# Designing a nanobody against a Bacteroidota HMA domain-containing protein

The target is an HMA domain-containing protein from Bacteroidota.

Target sequence: MATLKFKTTLMCSGCVSKVQGPLDKMEGVQNWTVDTDSADKTLTVEVDNPEVGEKVTEAVKKFGFECEPA

Starting nanobody, numbered sequentially along the chain: QVQLQESGGGLEQAGDSLRLSCAASGLTDDSYAMGWFRQAPGKEREFVAYINGLSGKTYYTNSVKGRFTISRDNAKNTVYLQMNSLKPEDTAVYYCARIDFYTGRPAERLMAYWGQGTQVTVSS

A model of the two together, with the target as the first chain:
């Protein structure tokens, strides 16, 4: 199990609610957090394998948000 | 800064009901998870109930399932714990807690803010 961090543009609860469902359902993601008060709007995920990080990035970007490894 | 104030504690008899309230103040987003913990004398603090602010999904410890209900009034930034069918084993100080970020699954170690606690005492 690994912890991955991403810089995002998830600025508020409305933004987070759009990615909540996909992240909750994503195989290999044990948990996630978003700190919308931080400068980077950091998304932290606990994953089974680091390879899951590409799926996380793609899912967040699909809704029009930026998401890059931190 | 976020402050949490519990109210509603008191002395009850077994089988009675009691509703606890936790009012949040400060710069509060109603989408964060909030919950209740309790600590009986001589025991470690234990999880009682959470409500996820984004999904509204609720979680309960096994010993309170079917008896306790957590709910939230977003307009008042207040979380409630309705405690039915109280037992002497429910005697404890009840603490309200809140996370300072969004999460898929709340946990005690994620709690950033704690209330001062309210005493609930249940006699037979």
């Amino acid at each position: 199990m690994a912890t991955l961090k991403f810089k995002t543009t998830l600025m508020c609860s409305g933004c987070v609610s759009k990615v909540q469902g996909p992240l909750d359902k994503m195989e290999g993601v044990q948990n996630w957090t978003v700190d919308t008060d931080s400068a980077d709007k950091t998304l932290t995920v606990e994953v089974d394998n680091p390879e899951v990080g590409e799926k996380v990035t793609e899912a967040v970007k699909k809704f029009g948000f930026e998401c890059e490894p931190a | 800064q976020v402050q949490l104030q519990e109210s509603g504690g008191g002395l009850e008899q077994a089988g009675d009901s009691l509703r606890l309230s936790c009012a949040a103040s400060g710069l509060t987003d109603d989408s964060y998870a909030m919950g209740w913990f309790r600590q009986a004398p001589g025991k470690e603090r234990e999880f009682v109930a959470y409500i996820n602010g984004l999904s509204g999904k609720t979680y309960y410890t096994n010993s309170v399932k079917g008896r306790f209900t957590i709910s939230r009034d977003n307009a008042k930034n207040t979380v409630y714990l309705q405690m039915n069918s109280l037992k002497p084993e429910d005697t404890a100080v009840y603490y309200c807690a809140r996370i300072d970020f969004y999460t898929g699954r709340p946990a005690e170690r994620l709690m950033a803010y704690w209330g001062q606690g309210t005493q609930v005492t249940v006699s037979s």

All structures and binding effects here are computed, with none measured.

## CDR3, CDR2 and the target's strand

What does T103V, in the nanobody's CDR3, do to the starting design?

Result: It is predicted to strengthen binding. The start has no reliably modelled pose, whereas V103 rests against T33 on a target strand. Valine swaps threonine's hydroxyl for a methyl, which may suit the nonpolar part of T33. This design becomes the parent, the best so far and the base for further replacements.

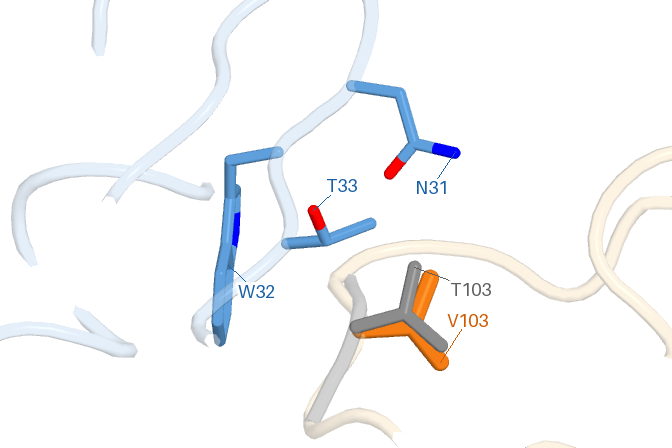
T103V, with the old side chain in gray, the new in orange, and target N31, W32 and T33 in blue. Here and below, any dashes link polar atoms that lie close in one sampled model; the description keeps to bonds found in a majority of the models.

How do L54F in CDR2 and Y102H in CDR3 fare together?

Result: Computed binding goes down sharply. In the parent, L54 lies against target S13 and Q20, while Y102 meets target S13, V16 and T36 and forms a backbone-to-backbone hydrogen bond with V34. The new design has no dependable pose, and neither replacement can be blamed alone. Both are dropped.

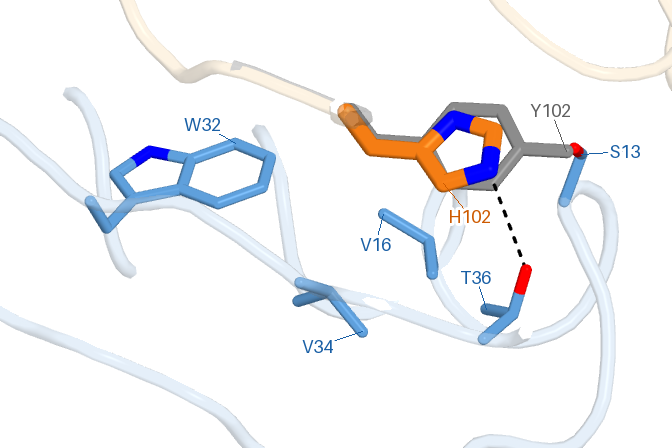
Y102H beside target S13, V16, W32, V34 and T36.

What about L110R, later in CDR3?

Result: A large predicted loss, so the parent stays. L110 only grazes target N31 and T33, yet with arginine the complex cannot be modelled with confidence. So light a contact does not explain the size of the effect.

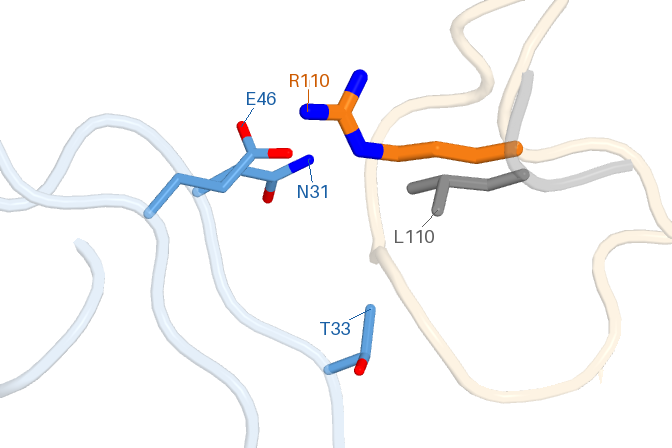
L110R overlaid on the parent's pose, near target N31, T33 and E46.

How does Y102R compare with the parent?

Result: It is far inferior by the score and is discarded. Tyrosine spans the target's helix and the loop at T36, but arginine yields no convincing pose. A flexible, charged chain is probably a poor substitute for that broad ring.

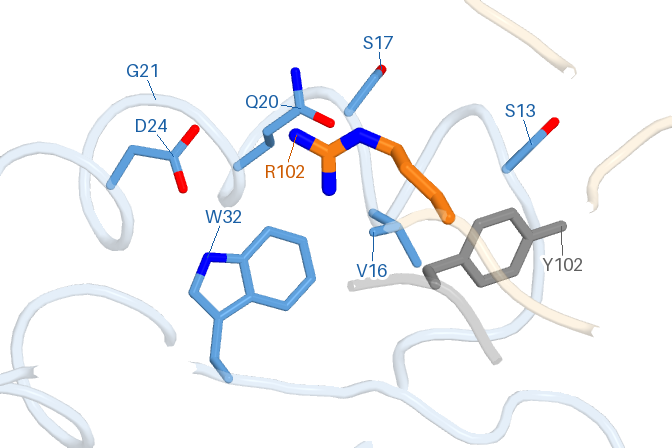
Y102R overlaid on the parent's pose, near target S13, V16, Q20, D24 and W32.

What happens next door in CDR3, with F101L?

Result: The design is predicted to bind far better and becomes the parent. Both side chains lean on target T33 and D35, so the smaller leucine may simply fit the strand more easily. Elsewhere, binder L54 gains contact with target S17, and binder R105 loses a hydrogen bond to the backbone of target Q30.

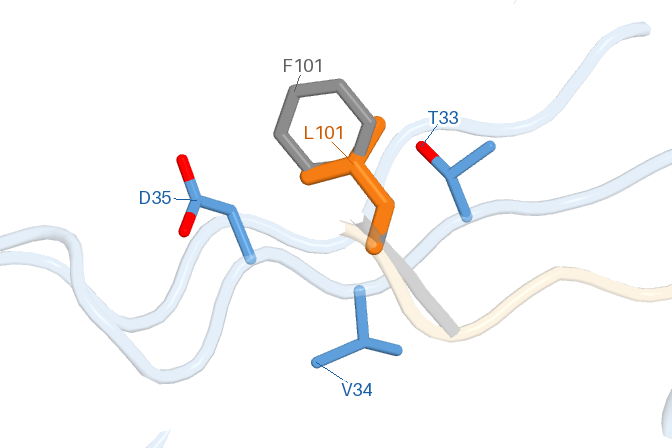
F101L beside target T33, V34 and D35.

## CDR1

What do D30S and S31G do as a pair?

Result: Computed binding goes up, and both are carried forward. Binder S31 only brushes target S13, and D30 and the two new residues have no lasting target contact. Binder S55 gains a hydrogen bond from its backbone to target Q20, while L54 stops packing against S17 and Q20. The benefit may be indirect, through loop shape or removed charge, and cannot be assigned to either replacement.

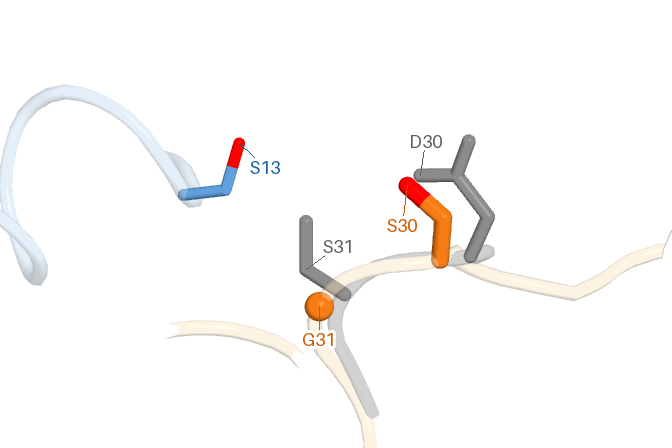
D30S and S31G, shown with target S13.

Does A33S change anything?

Result: It is about level by the score, so the parent keeps alanine. Neither side chain holds on to the target. Binder L54, Y102 and L110 pick up contacts with target Q20, C12 and T33 respectively, without a predicted benefit.

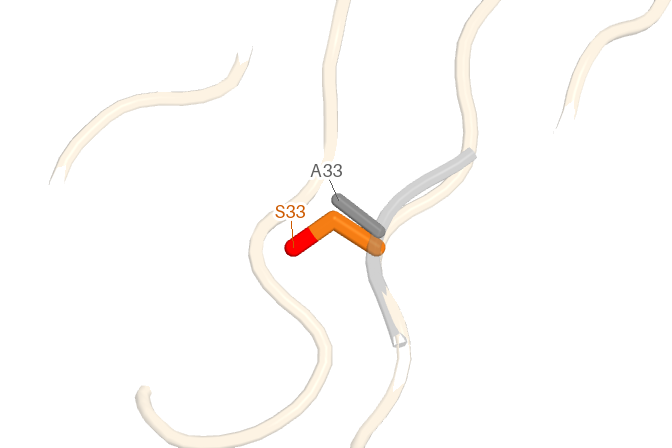
A33S, with no target residue near enough to draw.

## Back to CDR3

What does L101M bring?

Result: A predicted gain, making this the new parent. Methionine covers the same target T33 and D35, while binder Y102 adds contact with target C12, and binder L110 with T33. An unbranched, flexible chain may help the loop settle along the strand.

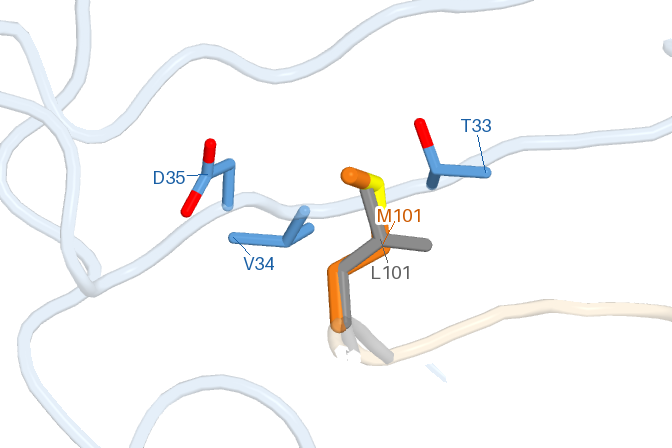
L101M beside target T33, V34 and D35.

How does the design respond to R105G?

Result: It is predicted to bind far worse, and arginine stays. R105 hydrogen-bonds to target N31 through its own backbone. Glycine could do that too, but no reliable pose emerges, suggesting that the side chain also matters.

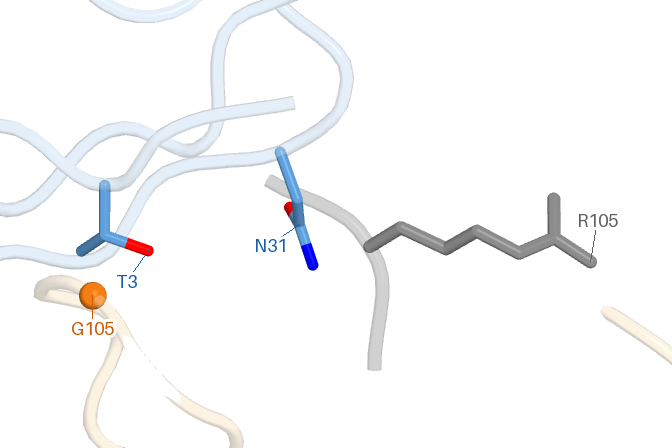
R105G overlaid on the parent's pose, near target T3 and N31.

What follows from M101K?

Result: Computed binding is essentially unchanged, and methionine is retained. Lysine lies against the same target T33 and D35, with no salt bridge appearing. Its long, unbranched stem probably stands in for methionine's.

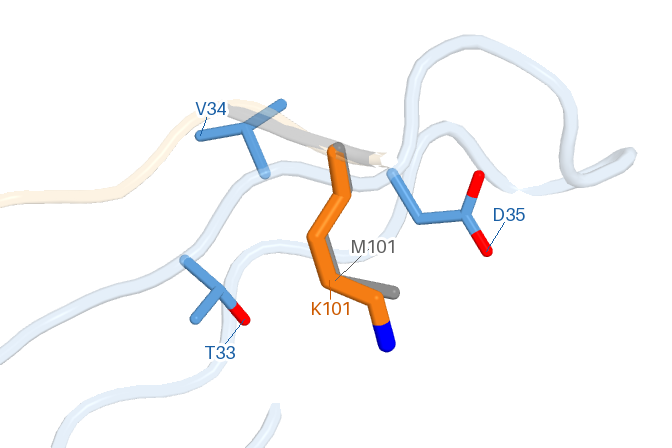
M101K beside target T33, V34 and D35.

## Across the three loops

What is the effect of Y32A in CDR1 with S55A in CDR2?

Result: The pair is predicted to weaken binding greatly and is set aside. Binder Y32 skims target T36 and D37, and S55 skims Q20, but neither alanine keeps a steady contact. Binder Y102 also loses target C12 and a hydrogen bond to the S13 backbone. A new salt bridge from binder K57 to target D24 apparently cannot compensate.

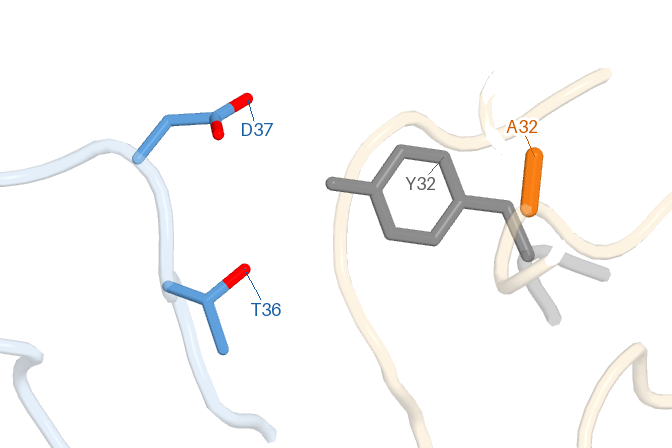
Y32A near target T36 and D37.

How does G104L in CDR3 fare?

Result: Computed binding goes down steeply, so glycine remains. The G104 backbone hydrogen-bonds to target N31 and to the backbone of W32. With leucine the pose becomes uncertain, perhaps because this close approach needs glycine's small size or unusual backbone angles.

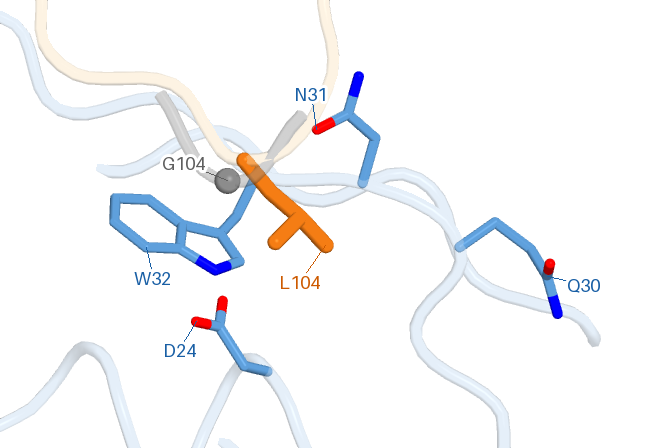
G104L near target D24, Q30, N31 and W32.

What about L54I and S55G, side by side in CDR2?

Result: The design is inferior by the score and is not kept. In the current parent, L54 lies along the target's helix at S13, V16, S17 and Q20. I54 misses S13, and G55 gives up serine's faint contact with Q20. Either loss could contribute, although binder Y32 gains a hydrogen bond to target D37.

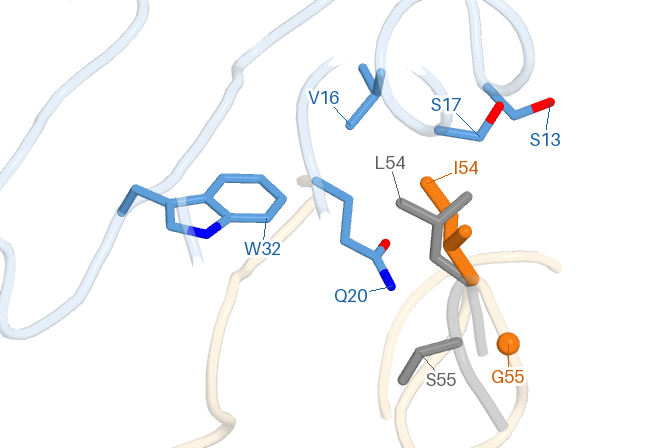
L54I and S55G near target S13, V16, S17, Q20 and W32.

What do Y102R and G104V do in combination?

Result: A large predicted loss leaves the parent in place. Y102 and G104 pair with the target backbone at V34 and W32, and the new design has no trustworthy pose. This echoes the earlier replacements at both positions, though valine's own effect is not isolated.

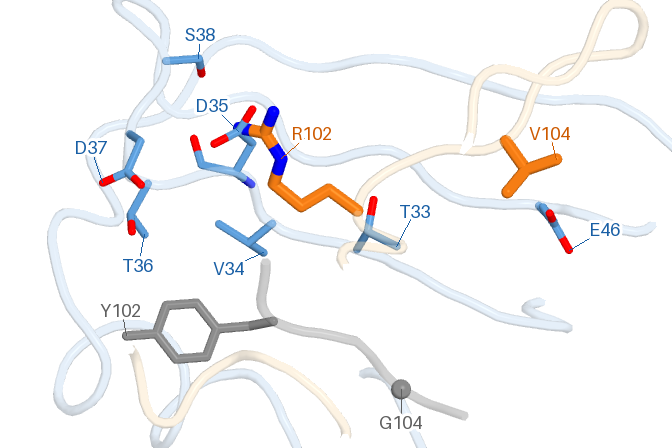
Y102R and G104V overlaid on the parent's pose, near target T33 through S38 and E46.

How does R105F compare?

Result: It is far inferior by the score and is dropped. The parent's backbone hydrogen bond to target N31 gives way to an uncertain pose, as with glycine. Bulk alone seems insufficient at this position.

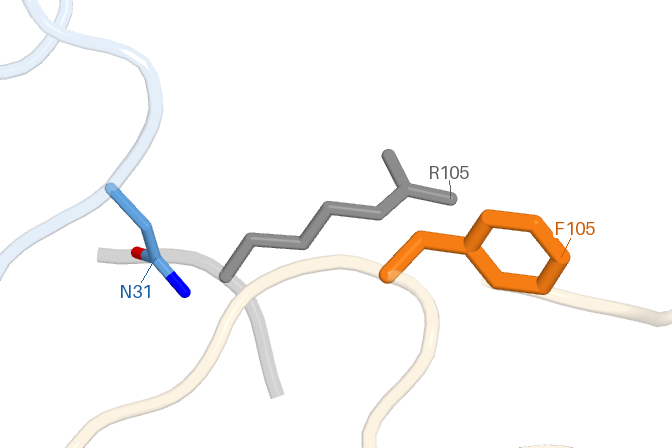
R105F overlaid on the parent's pose, near target N31.

What does L54I do alone?

Result: It is predicted to weaken binding, so leucine stays. Isoleucine keeps target S13, S17 and Q20 but loses V16. Both I54 designs cover less of the helix, suggesting that branching next to the backbone fits this surface less well.

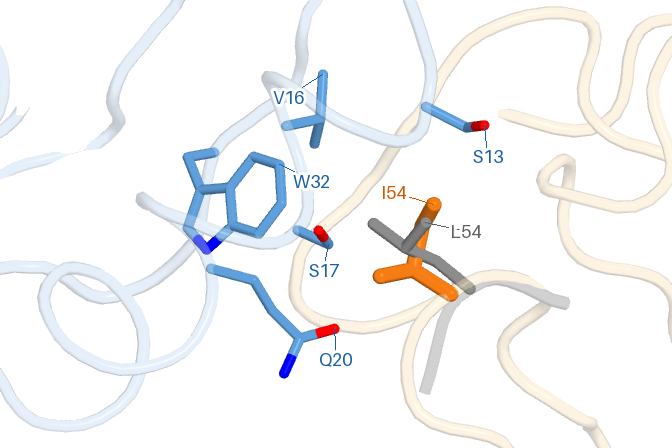
L54I near target S13, V16, S17, Q20 and W32.

What happens with Y32K in CDR1?

Result: The design is predicted to bind far worse, and tyrosine is kept. Lysine trades light contact with target T36 and D37 for a salt bridge to D37. However, binder D100 now sits close to the similarly negative D37, and binder Y102 loses target C12. These costs may outweigh the bridge. Both designs lacking Y32 lose that C12 contact, so its ring may support CDR3.

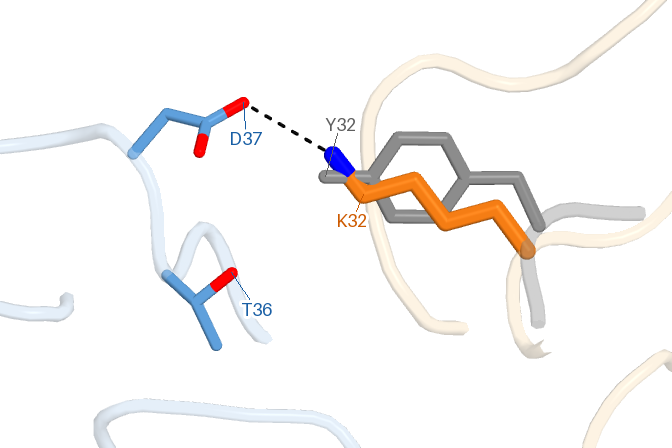
Y32K near target T36 and D37.

What does R105K do?

Result: Computed binding holds about steady, and the parent is unchanged. Lysine preserves the backbone hydrogen bond to target N31. Set beside glycine and phenylalanine, this suggests a preference for a long, positive side chain, which the contacts themselves do not explain.

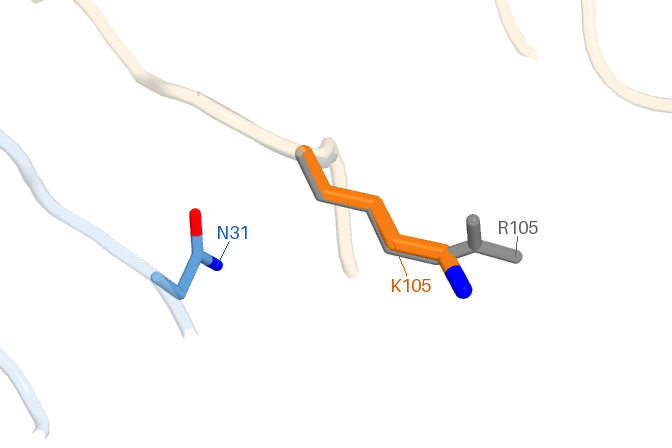
R105K near target N31.

## The whole interface

The best design carries D30S, S31G, F101M and T103V. It is predicted to bind far better than the start, with a confidently modelled interface.

Final sequence: QVQLQESGGGLEQAGDSLRLSCAASGLTDSGYAMGWFRQAPGKEREFVAYINGLSGKTYYTNSVKGRFTISRDNAKNTVYLQMNSLKPEDTAVYYCARIDMYVGRPAERLMAYWGQGTQVTVSS

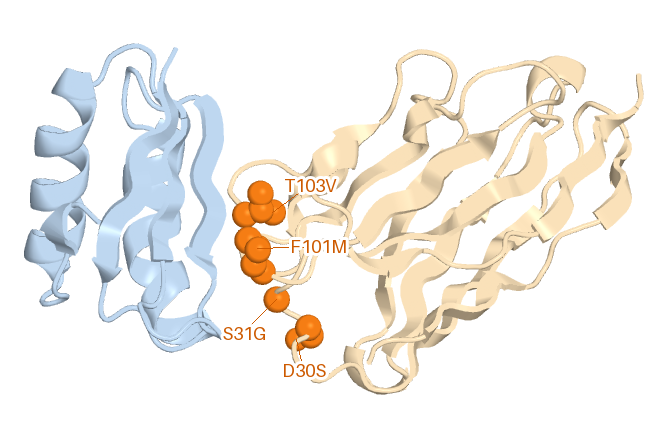
The final complex, with the target in pale blue, the binder in pale orange, and side chains that differ from the start as orange spheres.

The predictions favor a CDR3 laid along the target strand from N31 to D35, held by backbone hydrogen bonds from binder Y102, G104 and R105. They prefer a flexible, unbranched methionine or lysine at 101, valine over threonine at 103, glycine at 104, and arginine or lysine at 105. Tyrosine at 102 reaches across to target C12, S13, V16 and T36.

Around that core, leucine at 54 covers the target's helix and leucine at 110 meets target T33. Binder R109 forms a salt bridge with target E46, though no replacement tests it. In CDR1, the predictions favor S30 and G31 as a pair, with Y32 retained.

The choices they disfavor are phenylalanine at 101, arginine at 102 or 110, added bulk at 104, glycine or phenylalanine at 105, isoleucine at 54 and lysine at 32. On this surface, preserving fit and backbone pairing appears to count for more than adding a salt bridge.